A tryptophan sits on a helix of our target, the HigA family addiction module antidote protein from Pseudomonadota, offering its broad aromatic ring to an incoming binder. Our binder is a nanobody of 114 residues.

The target sequence is: MHMHNPAHPGEILKDWLDDLDQTIAGFADRIDVSRTTMSKIINGHSRVTADVDLRLAAALGTTEGYWLRIQTQRDLWEAKQQARPNIQRLALAA

The starting nanobody is: QVQLQESGGGLVQAGGSLRLSCAASGSISDLATAGWYRQAPGKQREFVAISGLIGTFAAGSVKGRFTISRDNAKNTVYLQMNSLEPEDTAVYYCNVDDGYDLYWGQGTQVTVSA

Co-folded model of the target and the binder:
Amino acid sequence: MHMHNPAHPGEILKDWLDDLDQTIAGFADRIDVSRTTMSKIINGHSRVTADVDLRLAAALGTTEGYWLRIQTQRDLWEAKQQARPNIQRLALAA
Amino acid sequence: QVQLQESGGGLVQAGGSLRLSCAASGSISDLATAGWYRQAPGKQREFVAISGLIGTFAAGSVKGRFTISRDNAKNTVYLQMNSLEPEDTAVYYCNVDDGYDLYWGQGTQVTVSA
Repeated sequence: MHMHNPAHPGEILKDWLDDLDQTIAGFADRIDVSRTTMSKIINGHSRVTADVDLRLAAALGTTEGYWLRIQTQRDLWEAKQQARPNIQRLALAA
Repeated sequence: QVQLQESGGGLVQAGGSLRLSCAASGSISDLATAGWYRQAPGKQREFVAISGLIGTFAAGSVKGRFTISRDNAKNTVYLQMNSLEPEDTAVYYCNVDDGYDLYWGQGTQVTVSA
């Protein structure tokens, strides 16, 4: 299924932290990630890395890779909204 | 491959309640991350509620009104929606992440009239 305008992982994380009454800074400290890095992820200025996904899984109980899979759907959709070059499929030898 | 099918949507007056169901075609692990999202026309799909290992959580806009739950025996995820408002009008999607893949349903329409 092609998803239109998928959710941003940072926005989901922000809503979740707000529900937990966690500040960005306090949560960053809890998972040993810099406050700047956490803020950038939440605001969409940095990507969730595998290391961060595993830290989130440990702290929040999400399945490992959950944040990466959400992010991938958003990233692919965003890339498809841009003009795409015409790239030829490799041909099999005759 | 797991397929998810939402049901329970419909037209309801403001202040009313609905219960959405998300049936999976196969077993959902107790460790899976399950969630509900919604999307109004022309808007970004937004988080509504999530159920994971440490408990359940809801977006601020629905906190106290919507509750996610699971029935493992039926391989079904639920969203109980109370005190519905016109702003809750959207297509509601469930998802399940089993640690390998993230599955989405096709959505169910919820329309809240004034």

We number each chain sequentially, without an antibody numbering scheme. Every structure you meet here, and every rise, fall or tie in binding, is a computational estimate rather than a measurement.

That tryptophan is the target's Trp16, and the nanobody covers it with Ile50 and Phe57 of CDR2. CDR1 and CDR3 meet the target around Thr63, Tyr66 and Arg69, while the framework lies along its N-terminal stretch. Each variant is built on the best design so far, which we call the baseline, and is compared with it. Mutations are always in the nanobody.

## Variant 1: Phe57Thr and Ala59Val

We begin in CDR2 with Phe57Thr and Ala59Val, and computed binding goes down sharply. Phe57 lies against the target's Trp16, Asp19 and Leu20. Threonine still touches Trp16, and now meets Asp15 and hydrogen-bonds to its backbone, but leaves Asp19 and Leu20. Position 59 only grazes Asp15 either way, and some framework contacts with the target's His4 and Ala7 disappear. Losing the aromatic cover is the likely cost, though the two mutations are not separated. We keep the starting design.

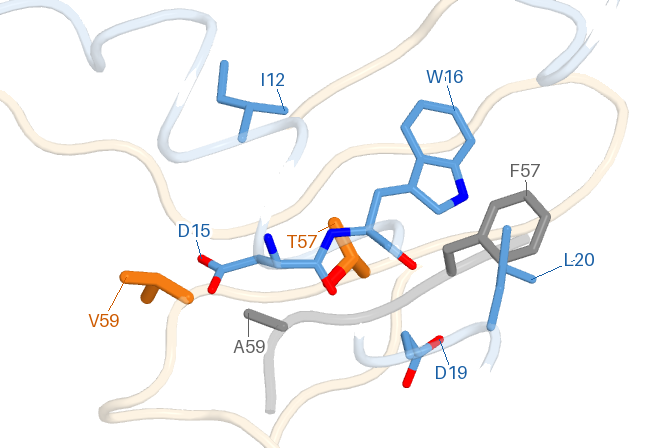
Phe57Thr and Ala59Val beside the target's Asp15, Trp16, Asp19 and Leu20, with old side chains in gray, new ones in orange and target residues in blue. In every panel, a dashed line is a polar contact in that particular model; the text follows the consensus of the predictions, so the two can differ.

## Variant 2: Thr33Asp and Asp101Tyr

Thr33Asp in CDR1, together with Asp101Tyr in CDR3, underperforms badly in silico. Like threonine, Asp33 hydrogen-bonds to the target's Thr63 and touches Tyr66, and it also reaches Thr62. Position 101 hardly meets the target's Arg69 in either form. Elsewhere, the nanobody's Leu53 loses its backbone hydrogen bond to Gly61, and Asp97 its bond to Thr63. Burying a charge near Asp97 may be costly, but either mutation could be responsible. Both are dropped.

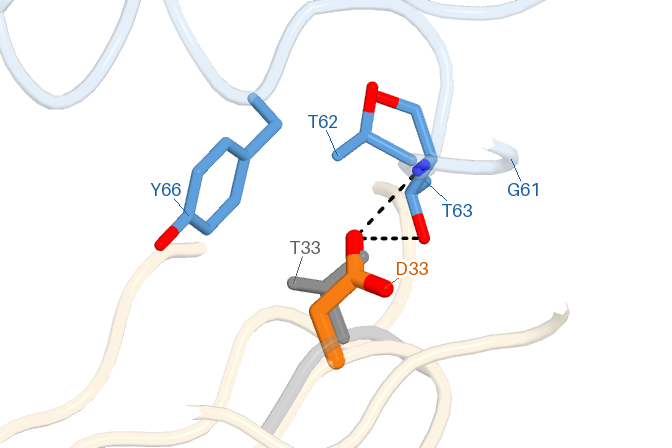
Thr33Asp with the target's Gly61, Thr62, Thr63 and Tyr66.

## Variant 3: Gly99Asp

Gly99Asp, in CDR3, is predicted to destabilize the complex. Glycine only brushes the target's Thr63, Glu64 and Arg69, whereas aspartate rests on Thr63 and hydrogen-bonds to the backbone of Glu64. So we gain contact and still lose ground. Perhaps the new acid sits too close to Glu64, or the loop needs glycine's flexibility. Gly99 stays.

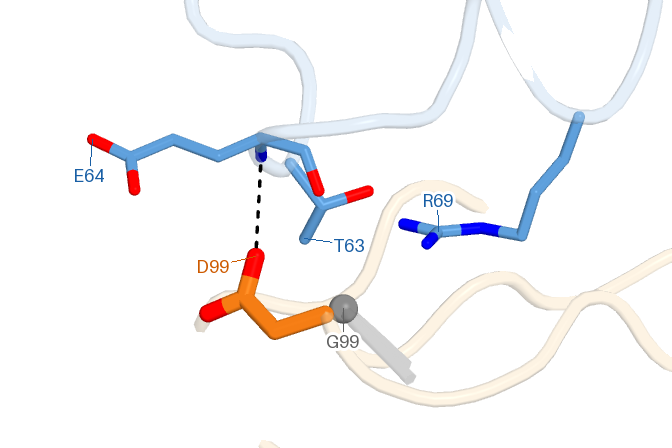
Gly99Asp near the target's Thr63, Glu64 and Arg69.

## Variant 4: Thr33Leu

With Thr33Leu, computed binding goes up. Leucine gives up threonine's hydrogen bonds to the target's Thr63 and settles against Thr62 and Tyr66. The nanobody also loses the backbone bond from Leu53 to Gly61, and Phe57's contact with Asp19. Why might that be a good trade? A polar group must shed water to enter an interface, and the bonds it makes here may not repay that cost. Leu33 joins the baseline.

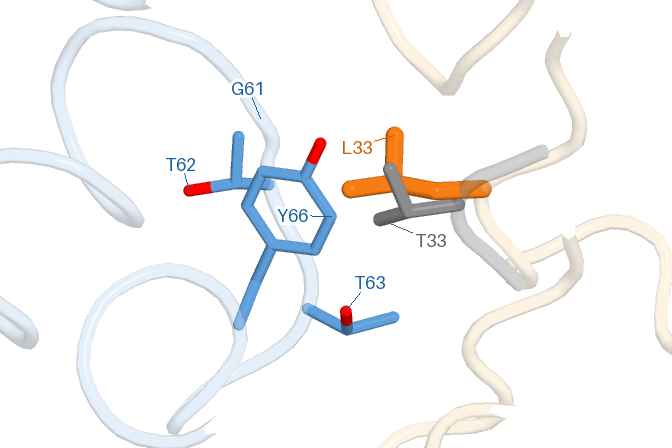
Thr33Leu among the target's Gly61, Thr62, Thr63 and Tyr66.

## Variant 5: Leu33Gln and Ala58Lys

Pairing Leu33Gln with Ala58Lys in CDR2 is predicted to destabilize the complex severely. Glutamine keeps the contacts with the target's Thr62 and Tyr66 and adds a hydrogen bond to the Thr63 backbone. At 58, the backbone hydrogen bond to the target's Asp19 is lost, and the nanobody's Lys63 stops nestling against that aspartate. The polar group at 33, the disturbance at Asp19, or both could be to blame. The baseline stands.

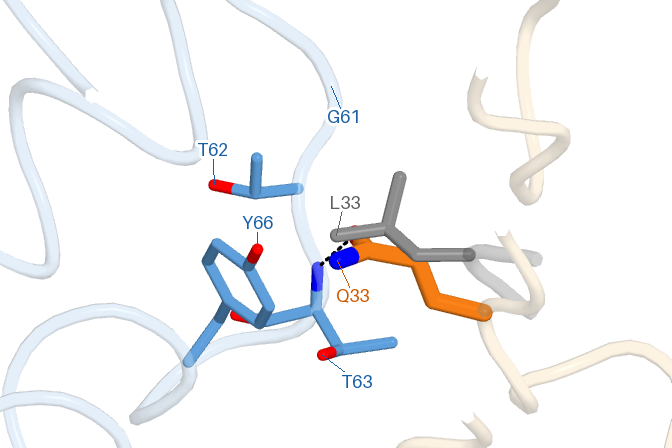
Leu33Gln with the target's Gly61, Thr62, Thr63 and Tyr66.

## Variant 6: Ala58Tyr

Ala58Tyr outperforms the baseline in silico. Alanine and tyrosine make the same hydrogen bond to the target's Asp19 through their backbone, and the ring adds no steady contact. The contacts leave this gain unexplained. We carry Tyr58 forward alongside Leu33.

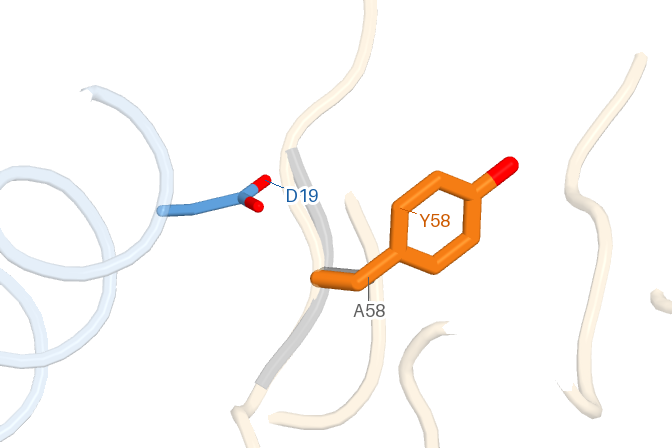
Ala58Tyr beside the target's Asp19.

## Variant 7: Leu33Thr

Now Leu33Thr restores the original residue, and computed binding goes down. The hydrogen bonds to the target's Thr63 return, as does the backbone bond between the nanobody's Leu53 and the target's Gly61, while contact with Thr62 goes. This mirrors variant 4 and supports the idea that a polar side chain is a poor bargain here. We keep leucine.

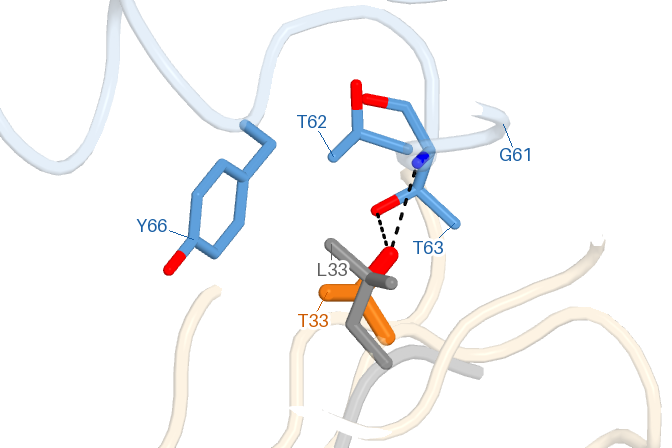
Leu33Thr against the target's Gly61, Thr62, Thr63 and Tyr66.

## Variant 8: Leu53Gly

Leu53Gly, in CDR2, leaves computed binding about level. Leucine leans on the target's Gly61, while glycine scarcely reaches it or Leu60. Next door, the nanobody's Ile54 gains a backbone hydrogen bond with Leu60. Either that compensates, or the leucine side chain contributes little. A tie does not change the baseline.

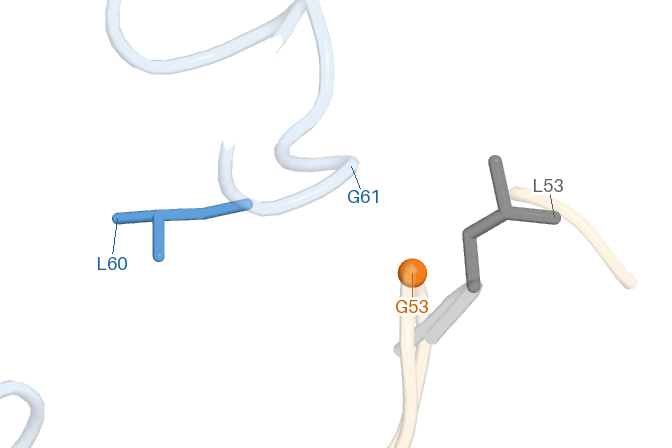
Leu53Gly near the target's Leu60 and Gly61.

## Variant 9: Leu53Ile

Leu53Ile neither outperforms nor underperforms in silico. Isoleucine rests on the target's Gly61 just as leucine does. A glycine offers only backbone to lean on, which may be why the branching of its neighbour matters so little. Leu53 remains.

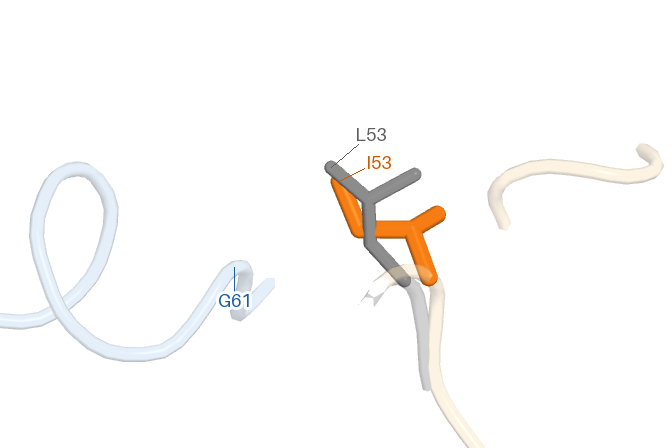
Leu53Ile beside the target's Gly61.

## Variant 10: Tyr58Arg

Tyr58Arg is predicted to destabilize the complex. You might expect arginine to pair with the target's Asp19, but it makes only the backbone hydrogen bond that tyrosine makes. Meanwhile the nanobody's Lys63 loses its close fit against Asp19, as it does in the variant carrying Lys58. A second positive charge may unsettle the lysine already serving that aspartate. Tyr58 stays.

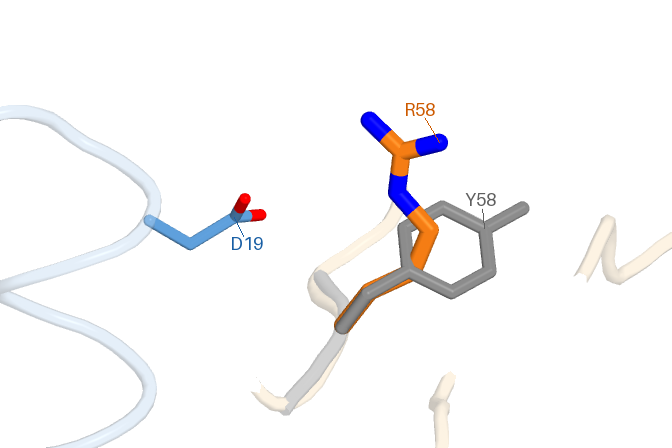
Tyr58Arg next to the target's Asp19.

## Variant 11: Asp97Ser

With Asp97Ser in CDR3, computed binding goes down steeply. Aspartate hydrogen-bonds to the target's Thr63, lies against Tyr66 and forms a salt bridge with Arg69. Serine keeps only the Thr63 bond. New backbone hydrogen bonds appear elsewhere, including one from the nanobody's Tyr100 to Arg69, but they do not make up the loss. The charge pair looks important, and we retain Asp97.

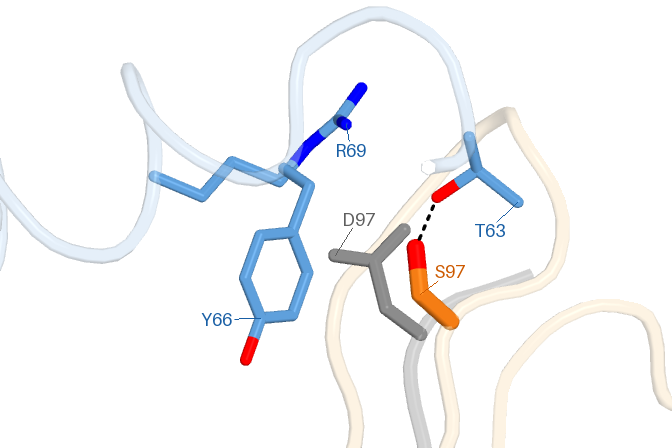
Asp97Ser with the target's Thr63, Tyr66 and Arg69.

## Variant 12: Gly52Thr and Leu102Met

The combination of Gly52Thr in CDR2 and Leu102Met in CDR3 is predicted to stabilize the complex. Gly52 has no lasting contact, whereas threonine touches the target's Trp16 and hydrogen-bonds to the backbone of Leu60. Flexible methionine keeps leucine's contacts with Arg69 and Ile70 and extends to Tyr66. The nanobody's Leu33 now also touches Thr63, and Leu53 regains its backbone bond with Gly61. Both mutations plausibly fill space beside an aromatic ring, but we cannot divide the credit. Both enter the baseline.

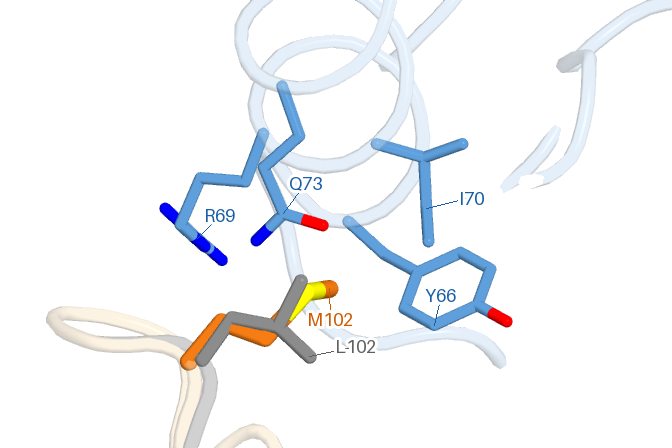
Leu102Met among the target's Tyr66, Arg69, Ile70 and Gln73.

## Variant 13: Asp97Leu

Asp97Leu underperforms this new baseline in silico. Leucine fits against the target's Thr63 and Tyr66 but can make neither the hydrogen bond nor the salt bridge. Again the backbone of the nanobody's Tyr100 picks up Arg69. Serine preserves the hydrogen bond, leucine preserves the packing, and both fall short, which points to the charge they both lack. Aspartate keeps its place.

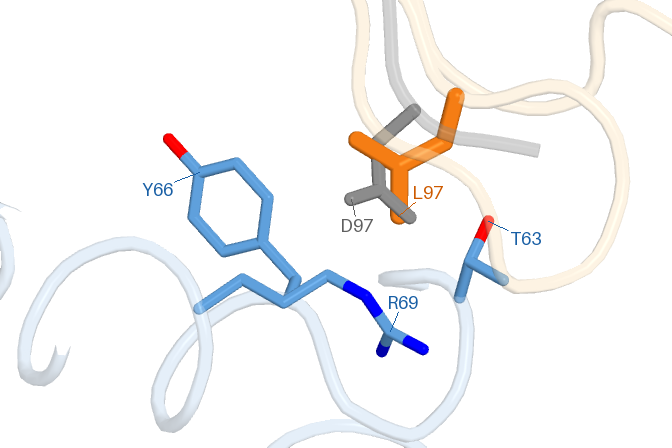
Asp97Leu with the target's Thr63, Tyr66 and Arg69.

## Variant 14: Ile54Ser

After Ile54Ser in CDR2, computed binding holds roughly steady. Isoleucine sits against the target's Leu60. Serine keeps that contact and adds hydrogen bonds to the backbone of Leu60 and Gly61. Those bonds may simply balance the loss of hydrophobic bulk. We continue with Ile54.

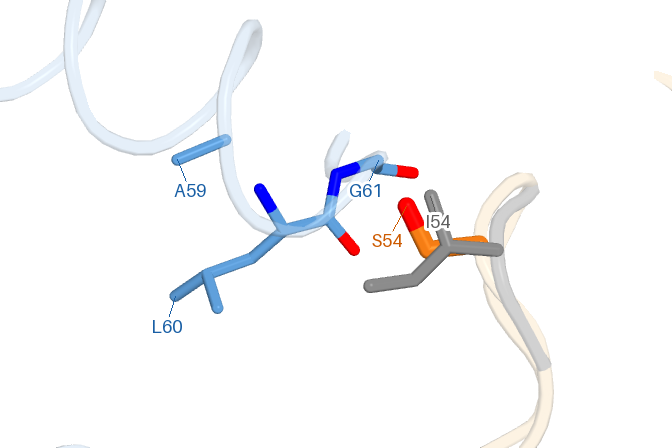
Ile54Ser near the target's Ala59, Leu60 and Gly61.

## Variant 15: Leu33Pro

Leu33Pro is predicted to leave the complex about as stable as before. Proline touches the same target residues as leucine: Thr62, Thr63 and Tyr66. A compact nonpolar ring apparently serves as well as a longer branched chain. The baseline keeps Leu33.

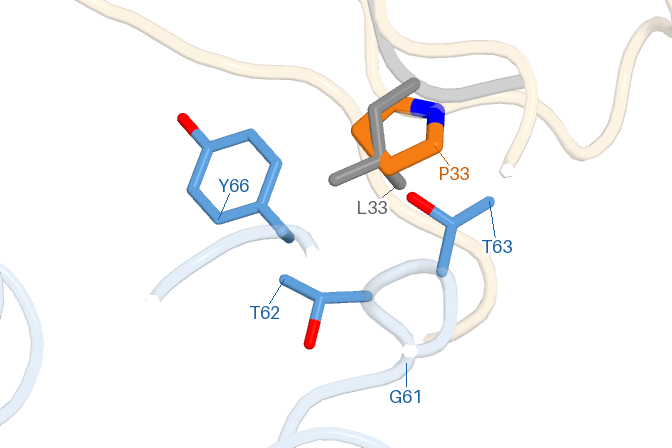
Leu33Pro against the target's Gly61, Thr62, Thr63 and Tyr66.

## Variant 16: Leu53Arg and Tyr58Leu

Together, Leu53Arg and Tyr58Leu perform on a par with the baseline in silico. Arg53 keeps both the contact and the backbone hydrogen bond with the target's Gly61, and Leu58 keeps the backbone bond to Asp19. Main-chain bonds can survive a change of side chain, which may explain the tie, although opposing effects could also cancel. Neither mutation is kept.

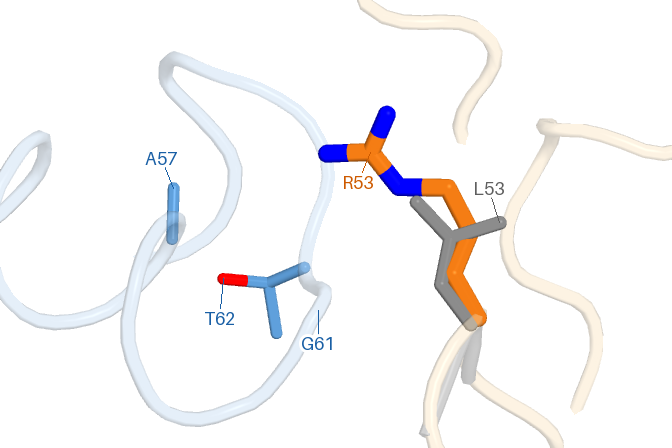
Leu53Arg near the target's Ala57, Gly61 and Thr62.

## Variant 17: Tyr58Trp

Computed binding hardly moves with Tyr58Trp. The backbone bond to the target's Asp19 persists, and the larger ring finds no new partner. The position seems to accept bulky, uncharged residues without needing tyrosine in particular. Tyr58 remains in the baseline.

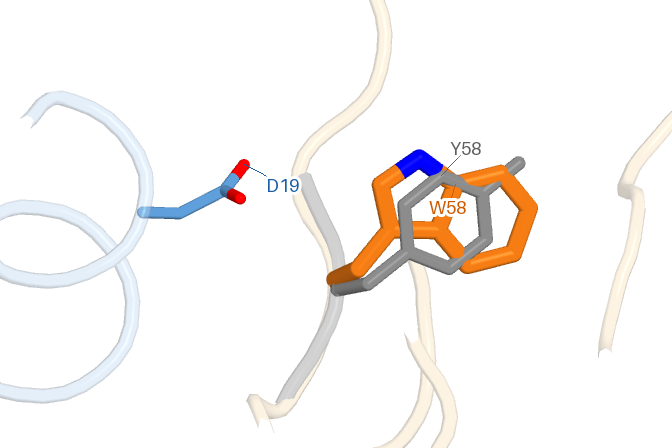
Tyr58Trp beside the target's Asp19.

## Variant 18: Leu33Gly

Leu33Gly comes out about even with the baseline in silico. Leucine's contacts with the target's Thr62, Thr63 and Tyr66 vanish, and glycine makes no steady ones in their place. In this background, then, that packing appears dispensable. Leucine's earlier advantage may owe more to removing threonine than to anything leucine adds. The baseline is unchanged.

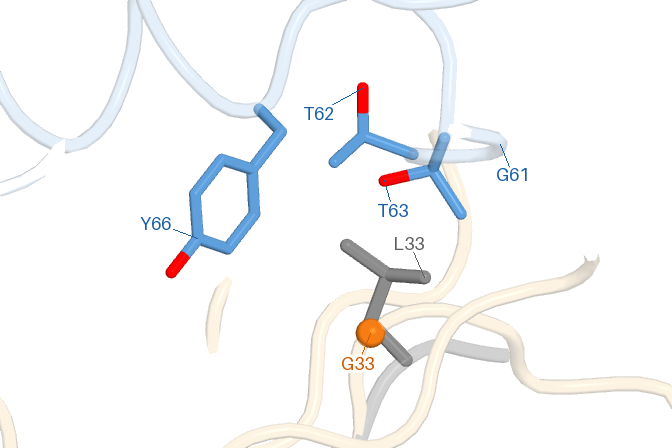
Leu33Gly with the target's Gly61, Thr62, Thr63 and Tyr66.

## The overall best design

Our best design is variant 12, carrying Thr33Leu, Gly52Thr, Ala58Tyr and Leu102Met. It outperforms the starting nanobody by a wide margin in silico, and its interface is predicted with confidence.

Its sequence is: QVQLQESGGGLVQAGGSLRLSCAASGSISDLALAGWYRQAPGKQREFVAISTLIGTFYAGSVKGRFTISRDNAKNTVYLQMNSLEPEDTAVYYCNVDDGYDMYWGQGTQVTVSA

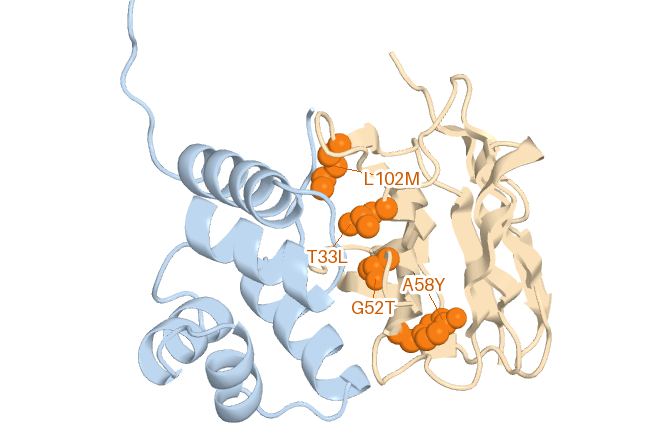
The whole final complex, with the target in pale blue, the nanobody in pale orange and the side chains that differ from the start as orange spheres.

So what does this target want? The predictions favor an acid at nanobody position 97, paired with the target's Arg69. They favor generous cover for the target's Trp16 and Tyr66, with aromatic Phe57, small polar Thr52 and flexible, hydrophobic Met102, although these were tested only in paired mutations. The nanobody's Tyr37, Gln39, Gln44, Arg45, Phe47, Ile50, Lys63 and Trp104 also carry the modelled interface, but were never varied.

At nanobody position 33, the predictions favor leucine, proline or glycine over a polar side chain. At 58, they favor a bulky, uncharged residue with its backbone bonded to the target's Asp19. Positions 53 and 54 tolerate the substitutions tried.

The things to avoid are removing the charge at 97, adding a positive charge at 58, putting aspartate in place of Gly99, and probably shrinking Phe57. And be wary of choosing a mutation just because it adds a hydrogen bond: on this surface, such bonds repeatedly appear with no gain in computed binding.